Side-chain recognition between an antibody Fv and a sulfur carrier protein

The target is the molybdopterin synthase sulfur carrier subunit from Pseudomonadota.

Target sequence: MIKVLFFARLKEQLGESSISVELVDGSDTNTLKEKLLARGEQWLALNDEAILMAVNQNHLSQVVTLNNGDEVAFFPPVTGG

Starting Fv, numbered sequentially along each chain: VH: QVQLQQSGDDLVKPGASVKLSCKASGYTFTKFIIDWIKQRPGQGLEWIGRIFPRSGITYYNEIFKGKATLTVDISSSTAYIQLSSLSSEDSAVYFCARFDIKISRMAYWGQGTSVTVSS VL: DIQMTQSPASLSASVGETVTITCRTSGDINGFLAWYQQKQGKSPQLLVYNANNLADGVPSRFSGSGSVTQYTLKISSLQPEDFGNYYCQHSREAPLTFGGGTKVEIK

All structures and binding outcomes described here are computed predictions, not measurements.

The first step applies VH Arg54Glu/Ser55Gly to the starting design, and there is reason to expect that it makes binding much weaker. In the incumbent, the best design so far, VH Arg54 in CDR-H2 forms a salt bridge with target Glu34, hydrogen-bonds to Thr31 and rests against Asn30. VH Ser55 also hydrogen-bonds to Glu34 and touches Thr31. The variant has no reliable pose. Both partners of the target carboxylate are gone and a like charge stands in place of one, which plausibly explains the loss. The starting design stays.

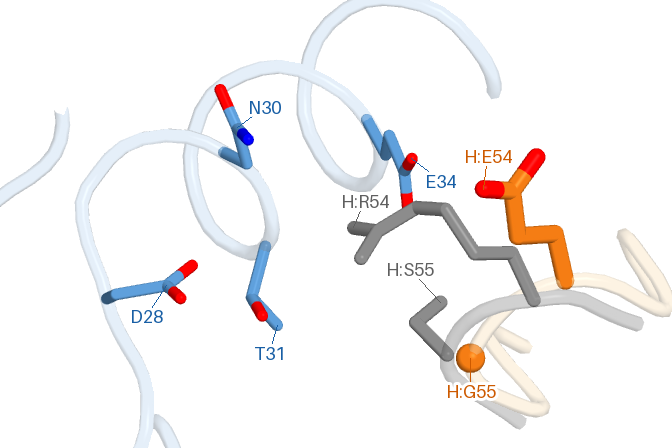
VH Arg54Glu/Ser55Gly is shown near target Asp28, Asn30, Thr31 and Glu34, with old side chains in gray, new ones in orange and target residues in blue. Here and below, any dashes link polar atoms that lie close in one sampled model; some don't hold up in repeat predictions, and the text doesn't count them.

Introduce VH Pro53Ala/Ile101Ala/Ser104Leu with VL Leu96Ser, and the prediction is a steep decline in binding. In the incumbent's CDR-H3, VH Ile101 lies against target Leu37 and VH Ser104 hydrogen-bonds to target Glu41. The other two positions make no lasting contact, though they may support their loops. The variant cannot be placed with confidence. Shortening a hydrophobic contact and crowding a small polar site could both contribute, but the four edits cannot be separated. None is kept.

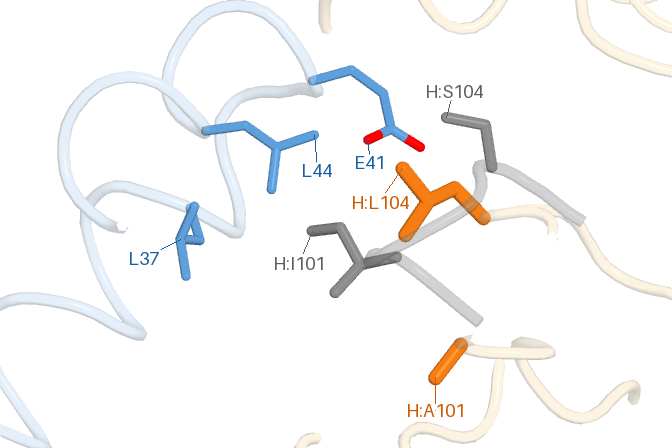
VH Ile101Ala/Ser104Leu is laid onto the incumbent's pose beside target Leu37, Glu41 and Leu44.

Predicted binding strength for the VL Arg92Tyr/Ala94Val variant is higher than for the incumbent. Both positions lie in CDR-L3, whose main chain hydrogen-bonds to that of the target: VL 92 to Glu41 and Gln42, and VL 94 to Arg39. These bonds survive, and the tyrosine keeps the arginine's other contacts with Gln42. The branched valine adds packing against target Arg39 that alanine lacked.

The heavy chain adjusts too. VH Ile33 and VH Arg50 now engage target Ala38, and VH Arg54 lies closer along target Glu34, while VH Phe52 lets go of target Leu37 and Ala38. A snugger fit around preserved backbone bonds is a likely reason for the gain, though neither edit can claim it alone. The pair is carried forward.

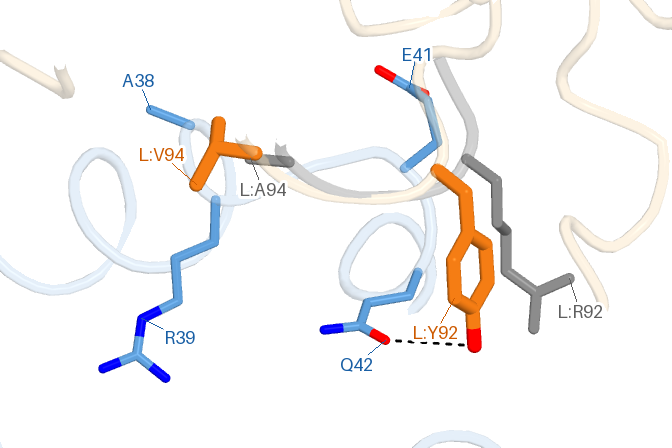
VL Arg92Tyr/Ala94Val is shown with target Ala38, Arg39, Glu41 and Gln42.

Introducing VH Ile57Leu with VL Ser91Glu sharply decreases the predicted affinity. VH Ile57 sits against Thr31 and Lys35, a turn apart on a target helix, and VL Ser91 shares a main-chain hydrogen bond with target Glu41. No dependable pose emerges for the variant. Leucine keeps the hydrophobic character but changes the branching, while glutamate brings a negative charge next to Glu41. Repulsion is the more obvious suspect, but this remains an inference, and both edits are dropped.

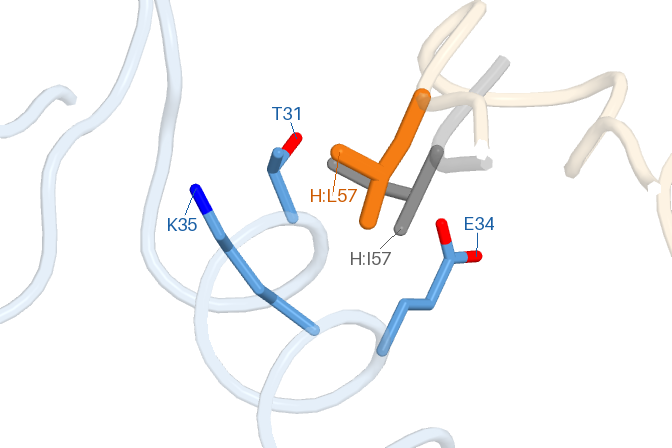
VH Ile57Leu is shown beside target Thr31, Glu34 and Lys35.

The single edit VL Phe32Asn is predicted to make the Fv bind far worse. The CDR-L1 phenylalanine covers target Glu41 and Leu44, and with asparagine there the complex has no well-defined pose. In this incumbent, the ring apparently supplies nonpolar surface that a short amide cannot replace. Phenylalanine is retained.

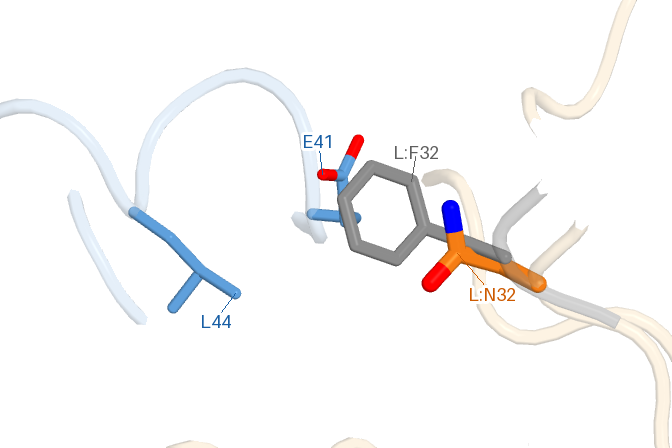
VL Phe32Asn is shown with target Glu41 and Leu44.

With VH Ile57Arg and VL Asn53Thr/Glu93Pro/Val94Gly, there is reason to expect much weaker binding. Again no trustworthy pose is found. The arginine puts a positive charge where isoleucine met target Thr31 and Lys35, and the glycine removes the side chain lying against target Arg39. VL Glu93 only grazes the target, but proline followed by glycine could reshape the loop that makes the backbone bonds. VL Asn53 has no persistent contact. The cause cannot be narrowed further, and the incumbent stands.

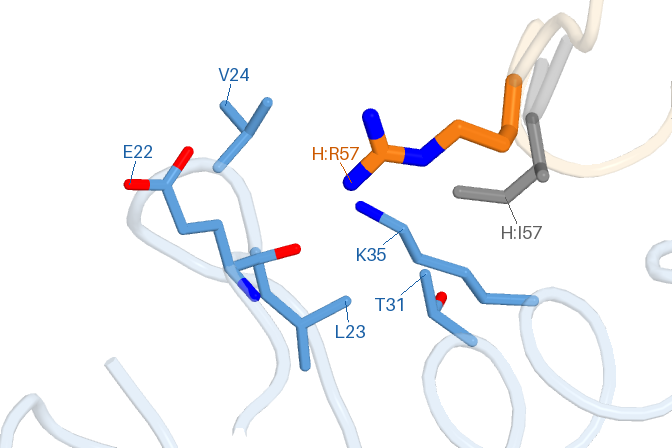
VH Ile57Arg is laid onto the incumbent's pose with target Glu22, Leu23, Val24, Thr31 and Lys35.

Combine VH Ser104Leu with VL Phe32Tyr/Tyr92Arg/Val94Pro, and the result is a decline in modelled binding. VH Leu104 trades the serine's contacts with target Glu41 for one with Leu44, which VL Tyr32 no longer reaches. VL Arg92 forms a salt bridge with target Glu41, but the backbone bonds to Glu41 and Gln42 disappear. VL Pro94, which has no amide hydrogen to donate, loses the bond to target Arg39 and merely brushes Gly40. Target Ala38 slips from VH Ile33 and VH Arg50 back to VH Phe52. A new salt bridge seems poor compensation for the lost main-chain pairing, and the variant is set aside.

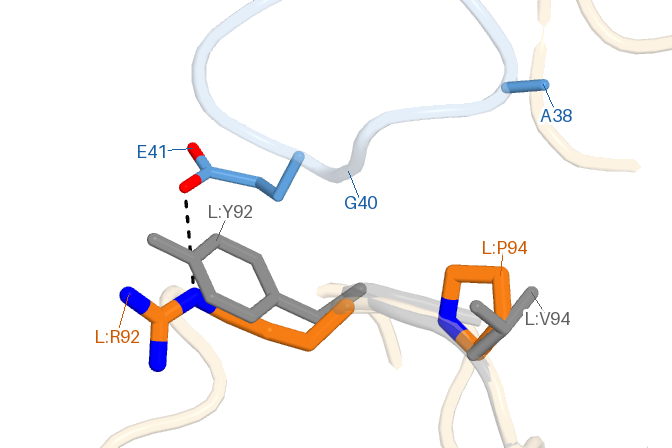
VL Tyr92Arg/Val94Pro is shown with target Ala38, Gly40 and Glu41, the old binder laid onto the new pose.

Computed binding strength for the VH Ser104Ala variant is higher than for the incumbent. Serine both touches target Glu41 and hydrogen-bonds to it, whereas alanine only touches it. The contacts alone do not explain the gain. A hydroxyl must give up water to enter an interface, and this one may not repay that cost. Since both variants with leucine here fared worse, albeit among other edits, small size may also matter. Alanine joins the incumbent.

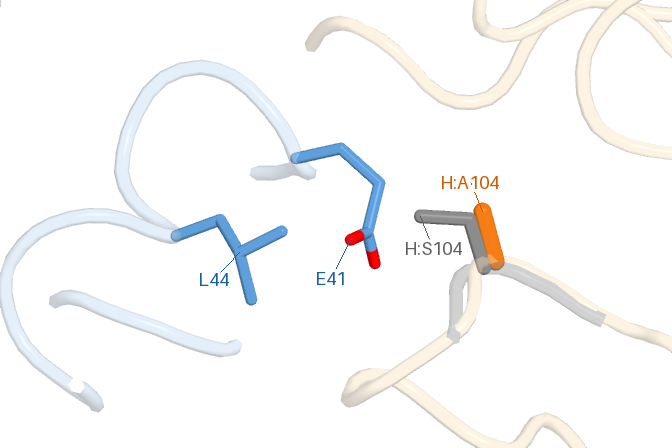
VH Ser104Ala is shown with target Glu41 and Leu44.

Introducing VL Glu93His leaves the predicted affinity essentially unchanged. Either residue makes only glancing contact with target Arg39, Gly40 and Gln42. Although it lies between two engaged positions, this side chain appears to contribute little. The incumbent keeps its glutamate.

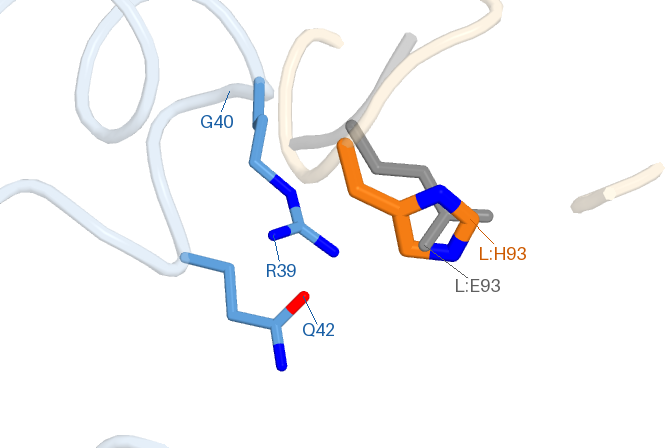
VL Glu93His is shown near target Arg39, Gly40 and Gln42.

VH Ile57Asn/Tyr59Phe/Ile101Leu with VL Glu93Ser makes the Fv bind much worse in the prediction. In the incumbent, VH Tyr59 hydrogen-bonds to the backbone of target Lys35 and lies across Lys35, Ala38 and Arg39. Phenylalanine lacks the hydroxyl for that bond, and asparagine at VH 57 makes the neighboring hydrophobic contact polar. The change at VH 101, beside target Leu37, is conservative, and VL 93 is peripheral. With no reliable pose to inspect, suspicion falls on CDR-H2 on chemical grounds only. Nothing is carried forward.

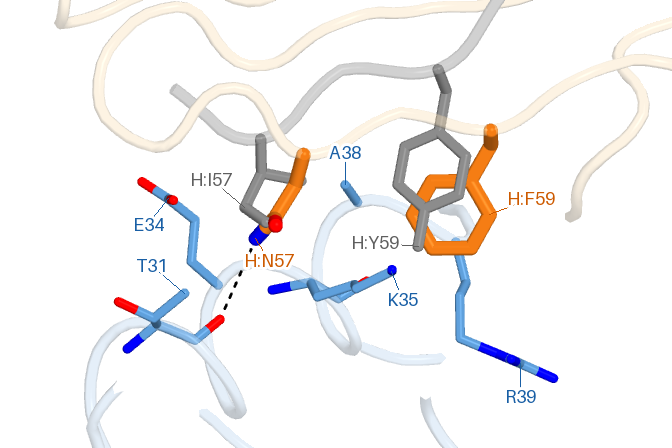
VH Tyr59Phe/Ile57Asn is shown with target Thr31, Glu34, Lys35, Ala38 and Arg39.

There is reason to expect that VH Ile57Val with VL Phe32Asn weakens binding. Valine, one carbon shorter, still meets target Lys35 but no longer Thr31. Asparagine still meets target Glu41 but no longer Leu44. The complex holds a pose this time, yet each edit gives up packing that nothing replaces, which probably accounts for the decline. The incumbent remains.

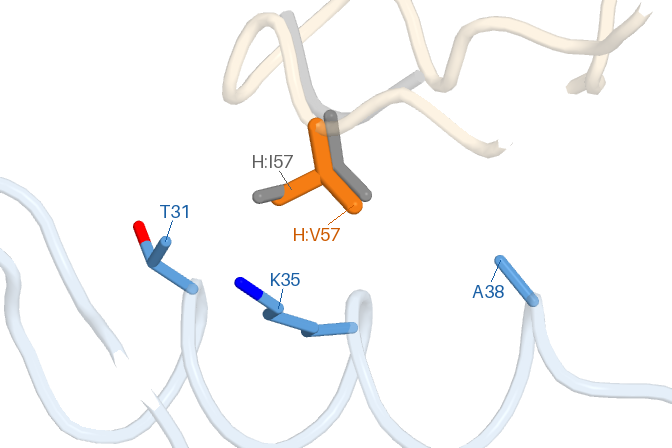
VH Ile57Val is shown with target Thr31, Lys35 and Ala38.

Introduce VL Ser91Glu/Val94Ile, and what follows is a large predicted decline in binding. The incumbent's serine and valine bond through their main chains to target Glu41 and Arg39 respectively, but the variant cannot be positioned reliably. Isoleucine adds only modest bulk beside Arg39. Glutamate at VL 91 has now appeared in two variants that lose their pose, which supports a clash with target Glu41 without isolating it. Neither edit is kept.

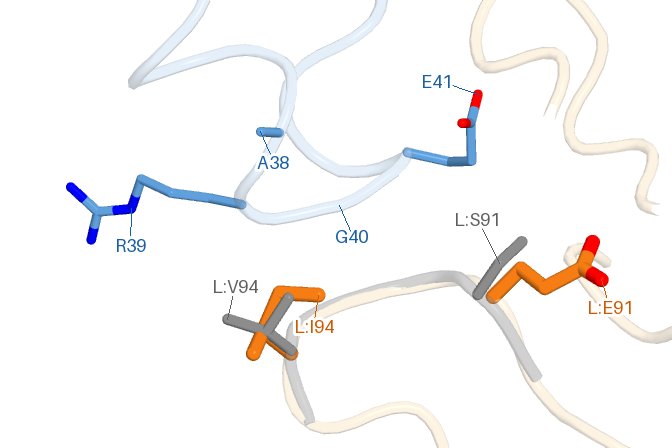
VL Val94Ile/Ser91Glu is laid onto the incumbent's pose with target Ala38, Arg39, Gly40 and Glu41.

For VH Phe99His/Ile101Leu/Ile103Arg with VL Phe32Asn, predicted binding strength is higher than for the incumbent. VH Phe99 only lay against target Glu41, whereas histidine hydrogen-bonds to it. VL Ser91 gains a further hydrogen bond and closer packing with that glutamate, while VH Ala104 loses touch with it. VL Asn32 again contacts Glu41 without Leu44, but VH Leu101 now spans both Leu37 and Leu44 of the target. VH 103 has no stable contact before or after.

The asparagine that was costly on its own may be tolerated because leucine takes over the hydrophobic contact and the carboxylate gains polar partners. No edit can be credited singly, and all four pass into the new incumbent.

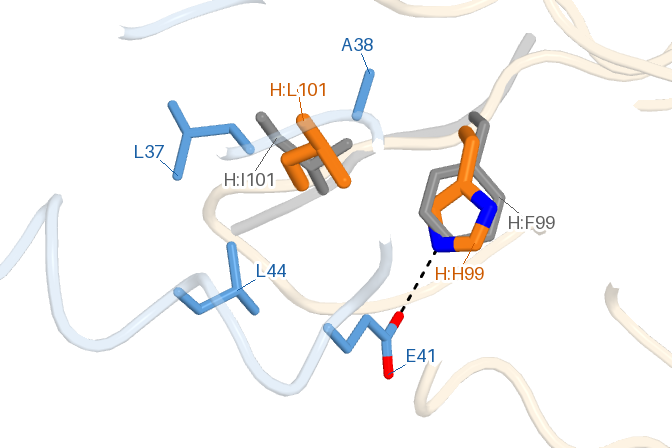
VH Ile101Leu/Phe99His is shown with target Leu37, Ala38, Glu41 and Leu44.

Introducing VH Phe52Tyr/Ser55Gln/Ile57Asn/Tyr59Glu greatly decreases the expected affinity. The incumbent's CDR-H2 follows the target helix, with VH Phe52 and VH Ser55 at Glu34, VH Ile57 at Thr31 and Lys35, and VH Tyr59 reaching from the Lys35 backbone to Ala38 and Arg39. The variant yields no credible pose. Making this whole surface more polar probably spoils its fit, even though the new glutamate might seem suited to the nearby basic residues. The edits are discarded.

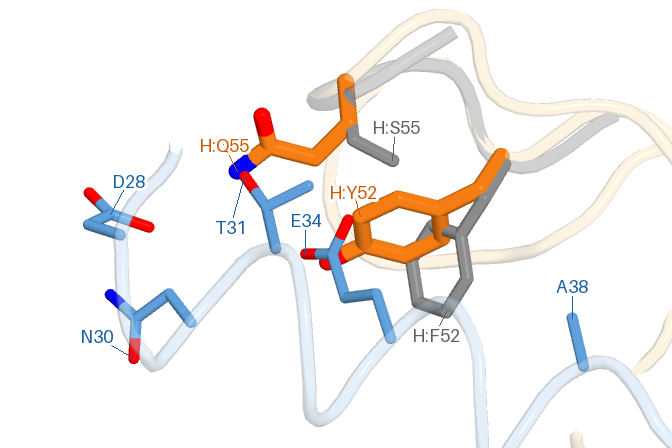
VH Ser55Gln/Phe52Tyr is laid onto the incumbent's pose with target Asp28, Asn30, Thr31, Glu34 and Ala38.

VH His99Ser/Arg105Met is predicted to make the Fv bind far worse. Histidine hydrogen-bonds to target Glu41 and arginine just skims it, while neither replacement holds any contact with the target. Serine is probably too short to reach the carboxylate, and methionine removes a nearby positive charge. Their shares of the loss are unknown, and the incumbent is unchanged.

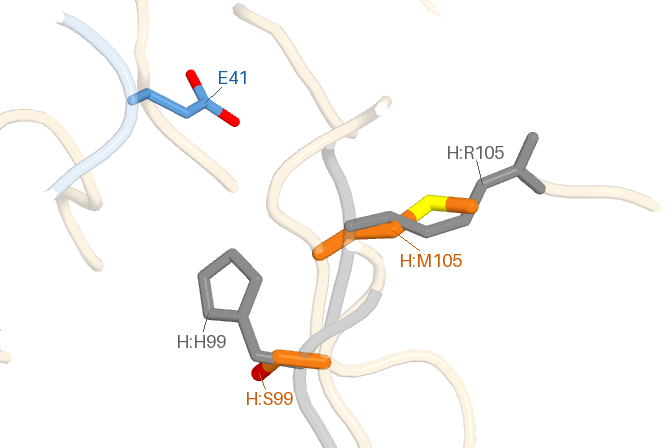
VH His99Ser/Arg105Met is shown with target Glu41.

The best design overall carries VH Phe99His/Ile101Leu/Ile103Arg/Ser104Ala and VL Phe32Asn/Arg92Tyr/Ala94Val. It is predicted to bind far better than the starting Fv, with moderate confidence in the modelled interface.

Final sequence: VH: QVQLQQSGDDLVKPGASVKLSCKASGYTFTKFIIDWIKQRPGQGLEWIGRIFPRSGITYYNEIFKGKATLTVDISSSTAYIQLSSLSSEDSAVYFCARHDLKRARMAYWGQGTSVTVSS VL: DIQMTQSPASLSASVGETVTITCRTSGDINGNLAWYQQKQGKSPQLLVYNANNLADGVPSRFSGSGSVTQYTLKISSLQPEDFGNYYCQHSYEVPLTFGGGTKVEIK

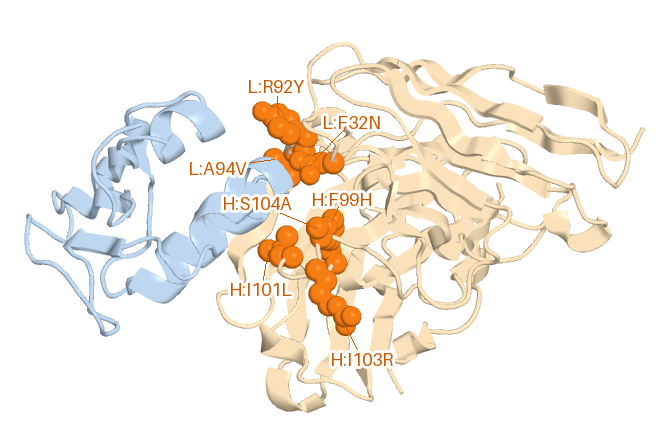
The whole final complex is shown with the target in pale blue, the binder in pale orange and the side chains that differ from the start as orange spheres.

The predictions favor a binder that supplies partners for two target glutamates and covers the helical surface between them. Glu34 is served by a cation and a small hydroxyl, VH Arg54 and VH Ser55, with the arginine also bridging to target Asp28. Glu41 is served by the hydrogen-bonding side chains of VH His99 and VL Ser91, with a small alanine preferred nearby at VH 104. Between them, the favored design has isoleucine at VH 57 against target Thr31 and Lys35, tyrosine at VH 59 bonded to the Lys35 backbone, and VH Ile33 and VH Arg50 at target Ala38. Target Leu37 and Leu44 call for hydrophobic cover, here from VH Leu101. CDR-L3 does best with its main chain paired to target Arg39, Glu41 and Gln42, carrying tyrosine at VL 92 and valine at VL 94, while VL 93 accepts glutamate or histidine.

The same predictions, mostly from combined edits, argue against acidic residues at VH 54 or VL 91, replacing the isoleucine at VH 57, a short side chain at VH 99, bulk at VH 104, and proline or glycine in the paired stretch of CDR-L3. They also disfavor giving up the ring at VL 32 unless another residue covers target Leu44.